The binder covers a patch of flavodoxin from Maridesulfovibrio salexigens that is made mostly of loops, where many acidic side chains lie among threonines, glycines, a tryptophan and a tyrosine.

Target sequence: MSKSLIVYGSTTGNTETAAEYVAEAFENKEIDVELKNVTDVSVADLGNGYDIVLFGCSTWGEEEIELQDDFIPLYDSLENADLKGKKVSVFGCGDSDYTYFCGAVDAIEEKLEKMGAVVIGDSLKIDGDPERDEIVSWGSGIADKI

The starting design is a helical minibinder of 88 residues: SREERMEKGRRRVRDIAFEQIHSIKQRGLEAIEEALARLASPEGRAEFKALVRKHLDPRYTDEEVEELFEVFFELFRELLERALAEAQ

Co-folded model of the target and the binder:
Amino acid sequence: MSKSLIVYGSTTGNTETAAEYVAEAFENKEIDVELKNVTDVSVADLGNGYDIVLFGCSTWGEEEIELQDDFIPLYDSLENADLKGKKVSVFGCGDSDYTYFCGAVDAIEEKLEKMGAVVIGDSLKIDGDPERDEIVSWGSGIADKI
Amino acid sequence: SREERMEKGRRRVRDIAFEQIHSIKQRGLEAIEEALARLASPEGRAEFKALVRKHLDPRYTDEEVEELFEVFFELFRELLERALAEAQ
């Protein structure tokens, strides 16, 4: 059985809810899922035992990219993770009215690519409240590519 | 340190404000007007303060929460006023 880690940073719960829907999609595909708040994960944990690691991070800020505040320490040290060759994917909530819609998603994805991780599929950028059917559909697509 | 903890608190209340404004904007002009009216009333401000408190580390003191709520209030009011202008 494939093993996955979903790490999320969420302030009021929107990206956490999105992460839960991704986990649902993976469980429906019989993929083992560890769902963790970013505050419960060390950089060292990311490189061990998973066939895929997913990162969920909200984007805030009007004219600059502001990652969800709990995610910032992991992002800043992400280069220290053993993720070369590791399958990864990124998702998150943001506001399409702002200059850098879901810029945290793009920033995390860019850093992972520079580290040599294998980005699976297209990232999921959520404008507003997470909708289950959209997110489960996306997650199922990512699961098919593991 | 206290300064690091308060800086983290300020970042968190900004996140809360941005997330709240997005939810309200998606509901449209009437929701924006209602939020502004609630923010102007003592009862509505208390409701928003409870929302902010709910998403803060419970170890913040009441005085720290008041300080953080003022940061939230000023930003959130500005965002609402801007959203109102754009919706009209």

All structures and binding effects here are computed, and none is measured. Each trial mutates the best design so far, called the parent.

Problem: The starting design has no reliable placement on the target, so H22, in its first helix, has no known partners. Does H22N give better affinity than the parent has?

Solution: No, predicted affinity is poorer. The variant cannot be placed either, so no contacts explain the loss. H22 stays.

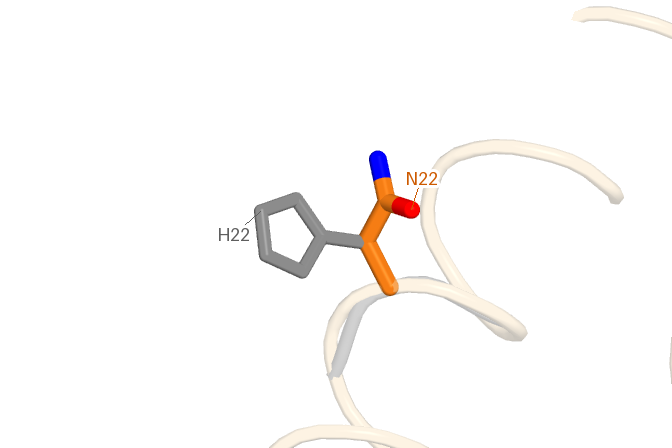
H22N, with the old binder laid onto the new pose and no target residue near enough to draw; close-ups show old side chains in gray, new ones in orange and target residues in blue. The close-ups each come from a single predicted structure, whose polar contacts are dashed; the text goes by what most predictions agree on, which may be fewer bonds.

Problem: D15 and F18 also lie in the first helix of this unplaced parent. How would D15N/F18Y change engagement with the target?

Solution: It strengthens predicted engagement and becomes the parent. The binder now docks, with N15 hydrogen-bonding to target T11 and resting against T11 and W60. Y18 lies against target W60, E62 and Y98 and hydrogen-bonds to E62. Removing a negative charge near an acidic surface and adding a hydroxyl may both help, but their effects cannot be separated here.

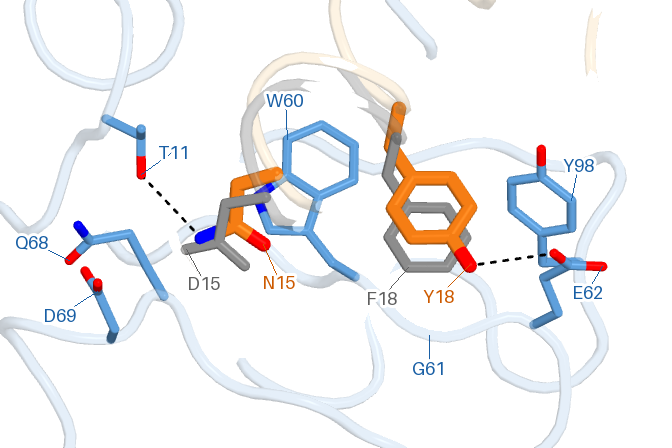
D15N/F18Y among target residues including T11, W60, E62 and Y98.

Problem: Binder N15 touches target T11 and W60. Will the longer amide of N15Q let the binder engage more strongly?

Solution: No, about as strongly in the prediction, so the parent stays. Q15 keeps the T11 bond and reaches target E66 and the backbone of L67 and D69. Binder R14 and Y18 lose links to target E66 and E62, respectively, which may cancel the gain.

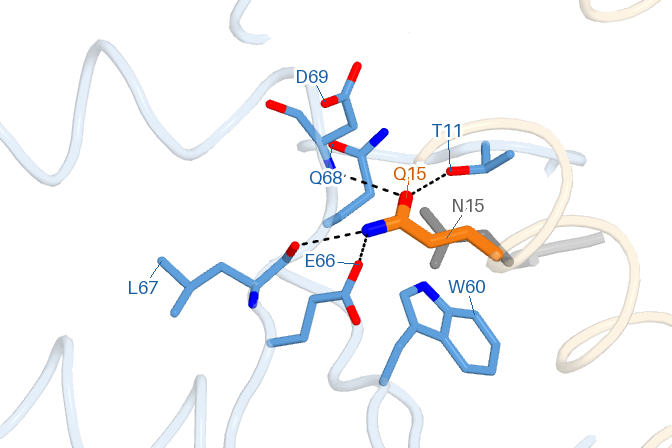
N15Q beside target T11, W60, E66, L67 and D69.

Problem: N15 still bonds to target T11, while F76, in the binder's fourth helix, has no lasting target contact. Classify N15Q/F76K as affinity-enhancing, affinity-reducing or neutral.

Solution: Affinity-reducing, by prediction, and the pair is dropped. The binder no longer docks reliably. Since N15Q alone is neutral, F76K is the likely cause, perhaps because a charge disrupts the binder's own hydrophobic packing.

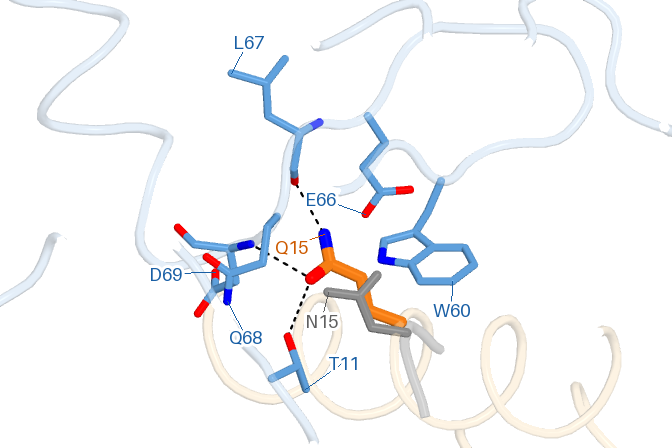
The N15Q mutation of this pair, with target T11, W60, E66 and D69.

Problem: Binder Y18 meets target W60, E62 and Y98, while nearby Q20 has no regular partner. Does Y18F/Q20I improve on the parent's affinity?

Solution: No, computed affinity is about equal, and neither mutation is kept. F18 touches the same residues without the hydrogen bond to E62, and I20 stays clear of the target. The ring probably matters more than its hydroxyl.

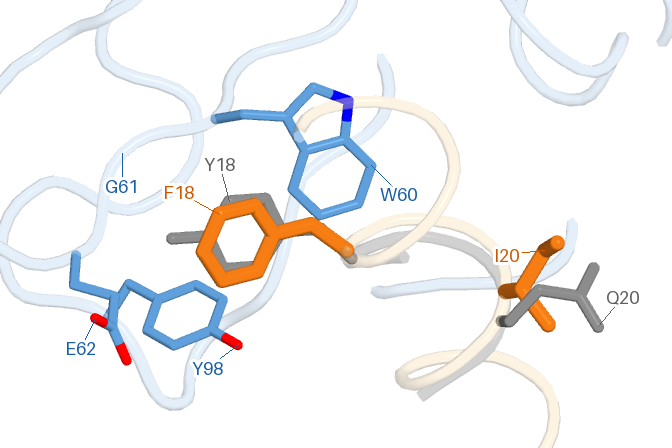
Y18F/Q20I with target W60, G61, E62 and Y98.

Problem: Binder N15 sits against target T11 and W60, and E86, in the fourth helix, lies near the similarly charged target D97. How would N15Q/E86K change engagement?

Solution: It strengthens modelled engagement, and both mutations carry forward. Q15 again bonds to target T11, E66 and the backbone of L67 and D69, while K86 forms a salt bridge with D97. Because N15Q alone is neutral, the gain probably comes from turning repulsion into attraction.

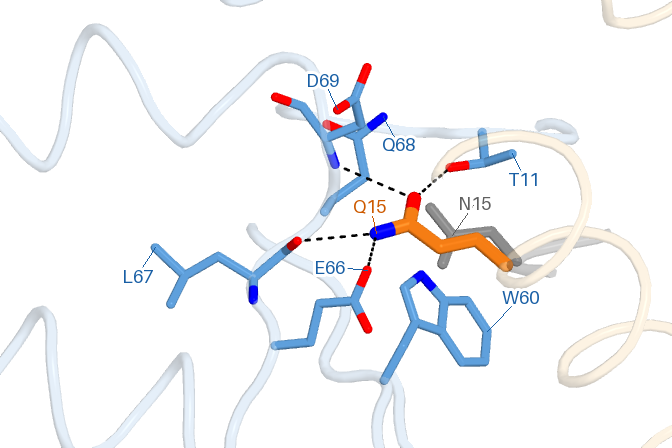
N15Q, from the N15Q/E86K pair, with target T11, W60, E66, L67 and D69.

Problem: L79, in the binder's fourth helix, only grazes target E62 and Y98. Will L79G let the binder engage more strongly?

Solution: No, it is predicted to engage less strongly, so L79 stays. Glycine has no lasting target contact, and binder Y18 loses its hold on target E62 and Y98. The leucine may brace that ring, and glycine may also loosen the helix.

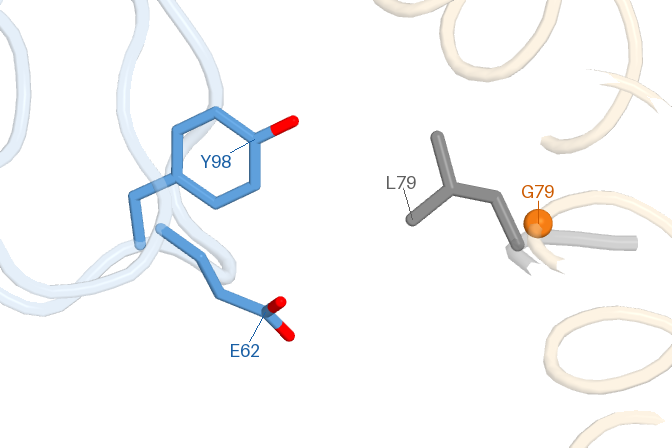
L79G near target E62 and Y98.

Problem: In the first helix, K8 brushes target D69 and D70, and Y18 lies against target W60, E62 and Y98. Is K8N/Y18N affinity-enhancing, affinity-reducing or neutral?

Solution: Affinity-reducing in the model, and the parent stands. N8 has no stable partner, N18 touches only target W60, and binder K86 loses its bridge to D97. Losing the ring is a plausible cause, though K8N may contribute.

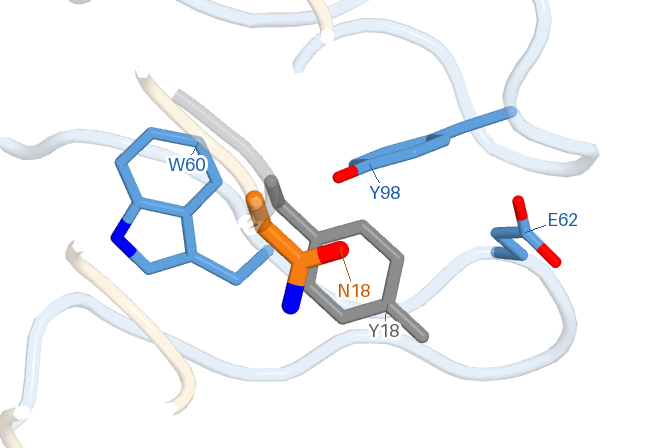
Y18N with target W60, E62 and Y98.

Problem: S23, in the first helix, makes faint contact with target D129. Does S23N give better affinity than the parent has?

Solution: Yes, predicted affinity is slightly better, and this becomes the parent. N23 hydrogen-bonds to target N14, probably thanks to its longer reach. Binder H22 loses a bond to the backbone of target G94, which may limit the benefit.

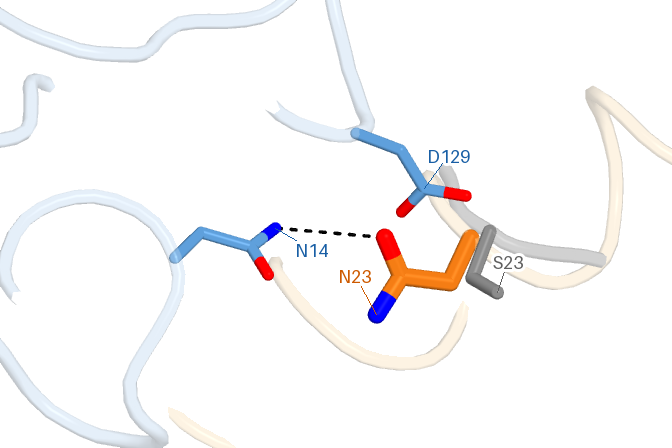
S23N with target N14 and D129.

Problem: Binder Q20 has no persistent contact with the target. How would Q20L change engagement?

Solution: It leaves predicted engagement about unchanged and is not kept. Leucine finds no partner either, so its hydrophobic surface apparently has little to offer here.

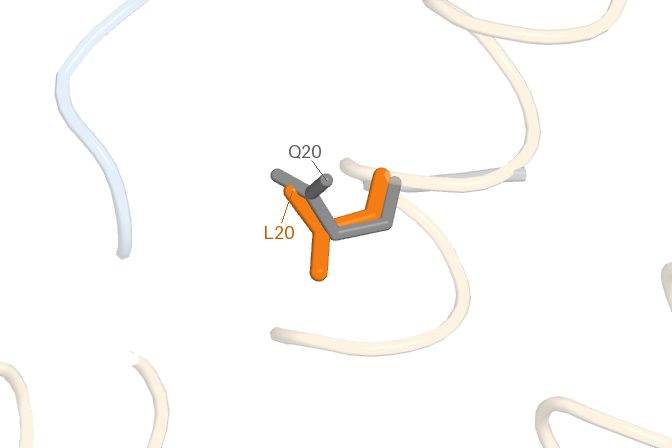
Q20L, with no target residue close enough to draw.

Problem: In the current parent, R11 of the first helix holds no steady contact with the target. Will R11L let the binder engage more strongly?

Solution: Yes, far more strongly by prediction, making this the parent. L11 nestles against target E66 and D69, and binder R14 regains its salt bridge with E66. Even acidic side chains have carbon stems to lean on, and removing the arginine may also free E66 to pair with R14.

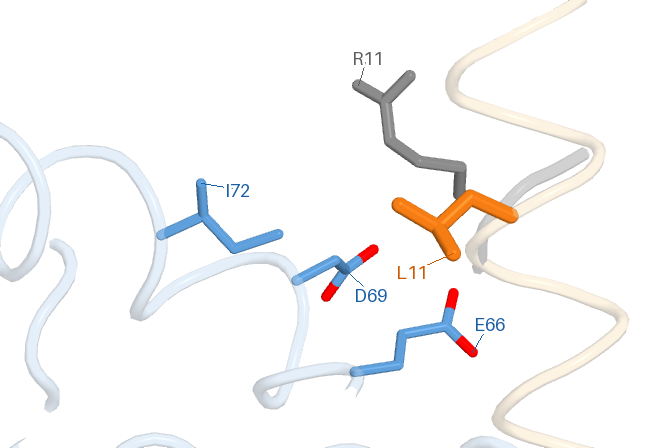
R11L with target E66, D69 and I72.

Problem: K25, late in the first helix, forms salt bridges with target D95 and D97. Classify K25R as affinity-enhancing, affinity-reducing or neutral.

Solution: Strongly affinity-reducing in the prediction, so K25 stays. Arginine keeps both bridges, but binder R14, I16 and E19 lose contacts with target E66, T12 and the N14 backbone, respectively. Fitting the bulkier group may shift the whole helix.

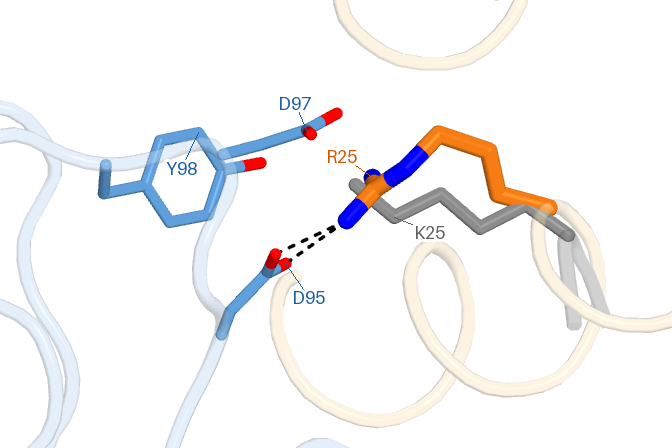
K25R with target D95, D97 and Y98.

Problem: Binder Q15 bonds to target T11 and the backbone of L67 and D69, while Q20 now grazes target T12. Does Q15W/Q20H give better affinity than the parent has?

Solution: No, computed affinity is far poorer, and the pair is dropped. W15 presses broadly against the target but makes none of glutamine's hydrogen bonds, and binder L11, R14 and I16 lose contacts. H20 still only grazes T12. An oversized ring in a polar site is the likelier cause, though neither mutation is tested alone.

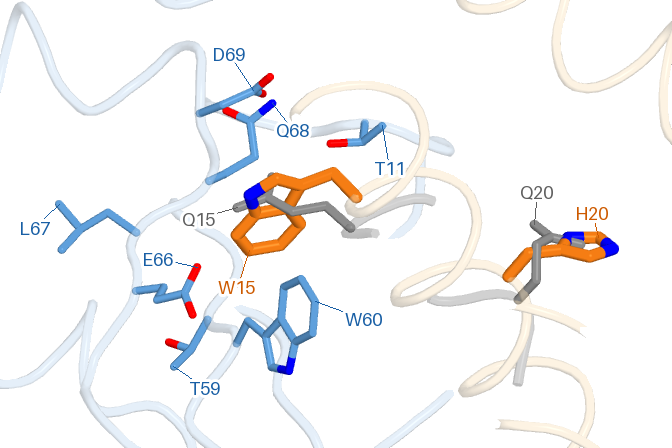
Q15W/Q20H among target residues including T11, W60, L67 and D69.

Problem: Binder Q20 lightly touches target T12, and E70, in the binder's fourth helix, has no regular target partner. How would Q20L/E70A change engagement?

Solution: It weakens predicted engagement, and the parent stays. Neither new residue holds the target, and binder L11 slips off target E66. Q20L is neutral in an earlier parent, which hints at E70A, but the contacts offer no clear mechanism.

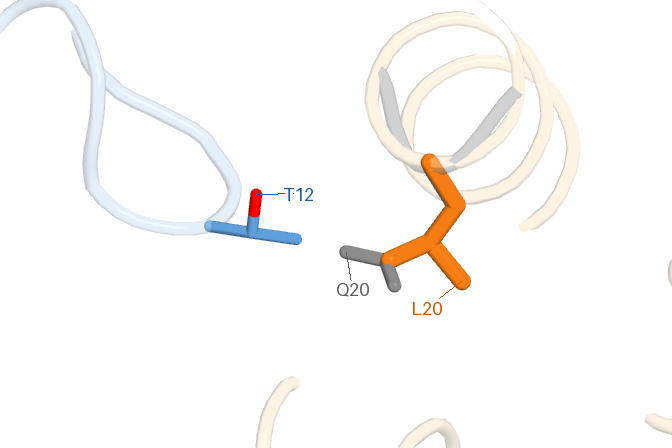
Q20L near target T12.

Problem: Neither L29, in the binder's second helix, nor its own E66, in the fourth, keeps contact with the target. Will L29A/E66D let the binder engage more strongly?

Solution: No, less strongly in the model, so both are discarded. The new residues also lack partners, yet binder N23, Q26 and K86 let go of target N14, G128 and D97, respectively. Altered packing or helix stability within the binder may be responsible.

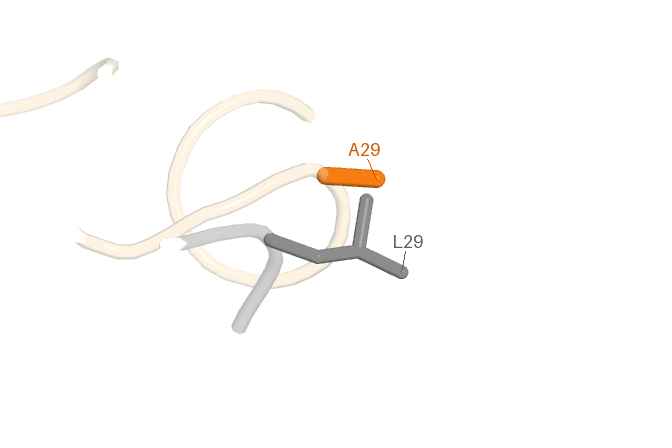
L29A, with no target residue near enough to show.

Problem: E19, in the first helix, hydrogen-bonds to the side chains and backbone of target T12 and N14 and leans on W60. Is E19N affinity-enhancing, affinity-reducing or neutral?

Solution: Sharply affinity-reducing, as computed, and E19 stays. The variant has no dependable placement. A shorter, uncharged side chain probably cannot reproduce the carboxylate's grip on this part of the target.

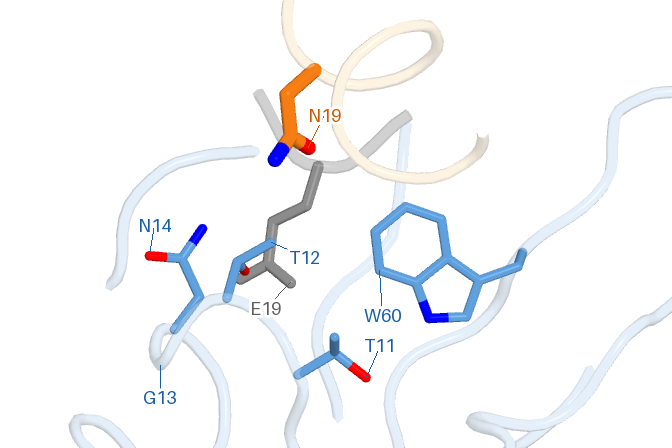
E19N with target T11, T12, G13, N14 and W60.

Problem: In the binder's fourth helix, E66 has no lasting target contact and R82 forms a salt bridge with target E62. Does E66D/R82K improve on the parent's affinity?

Solution: No, predicted affinity is poorer, and the parent stands. K82 keeps the bridge and D66 has no partner, while binder H22 loses its packing against target D127. Aspartate's weaker preference for helices could matter, but E66D is never tested alone and the cause remains unclear.

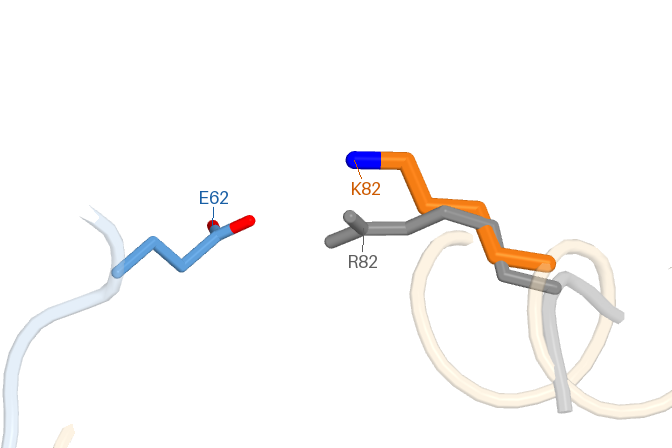
R82K beside target E62.

The best design carries R11L/D15Q/F18Y/S23N/E86K relative to the start. It is predicted to bind far better, with moderate confidence in the modelled interface.

Final sequence: SREERMEKGRLRVRQIAYEQIHNIKQRGLEAIEEALARLASPEGRAEFKALVRKHLDPRYTDEEVEELFEVFFELFRELLERALAKAQ

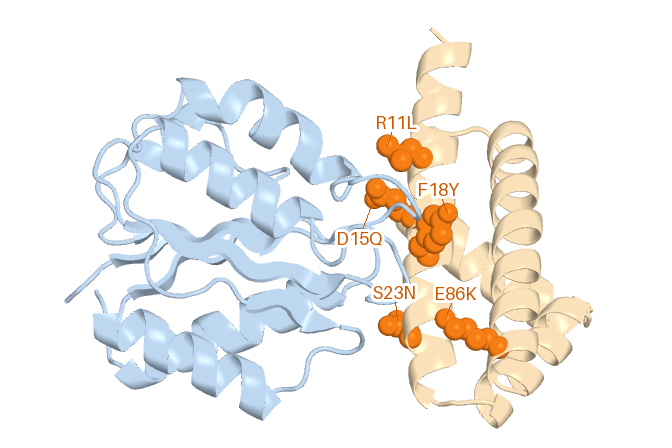
The final complex, with the target in pale blue, the binder in pale orange and side chains that differ from the start as orange spheres.

The predictions favor an interface carried by the binder's first helix. They call for leucine at 11 against target E66 and D69, an amide at 15 beside target T11, and an aromatic ring at 18 against target W60 and Y98. Glutamate at 19 grips target T12 and N14, with a little help from asparagine at 23, while histidine at 22 meets target D95, D127 and G128.

Around this core, the models favor positive charges facing the target's acids: binder R12 with D69 and D70, R14 with E66, K25 with D95 and D97, R82 with E62, and K86 with D97. Charge alone is an unreliable guide, since leucine outperforms arginine at 11 and lysine outperforms it at 25. The predictions argue against asparagine at 19 or 22 and, less directly, against a bulky ring at 15 or a small polar residue at 18. They show no gain from changing position 20, and they favor keeping F76 and L79, which seem to support the interface from within the binder.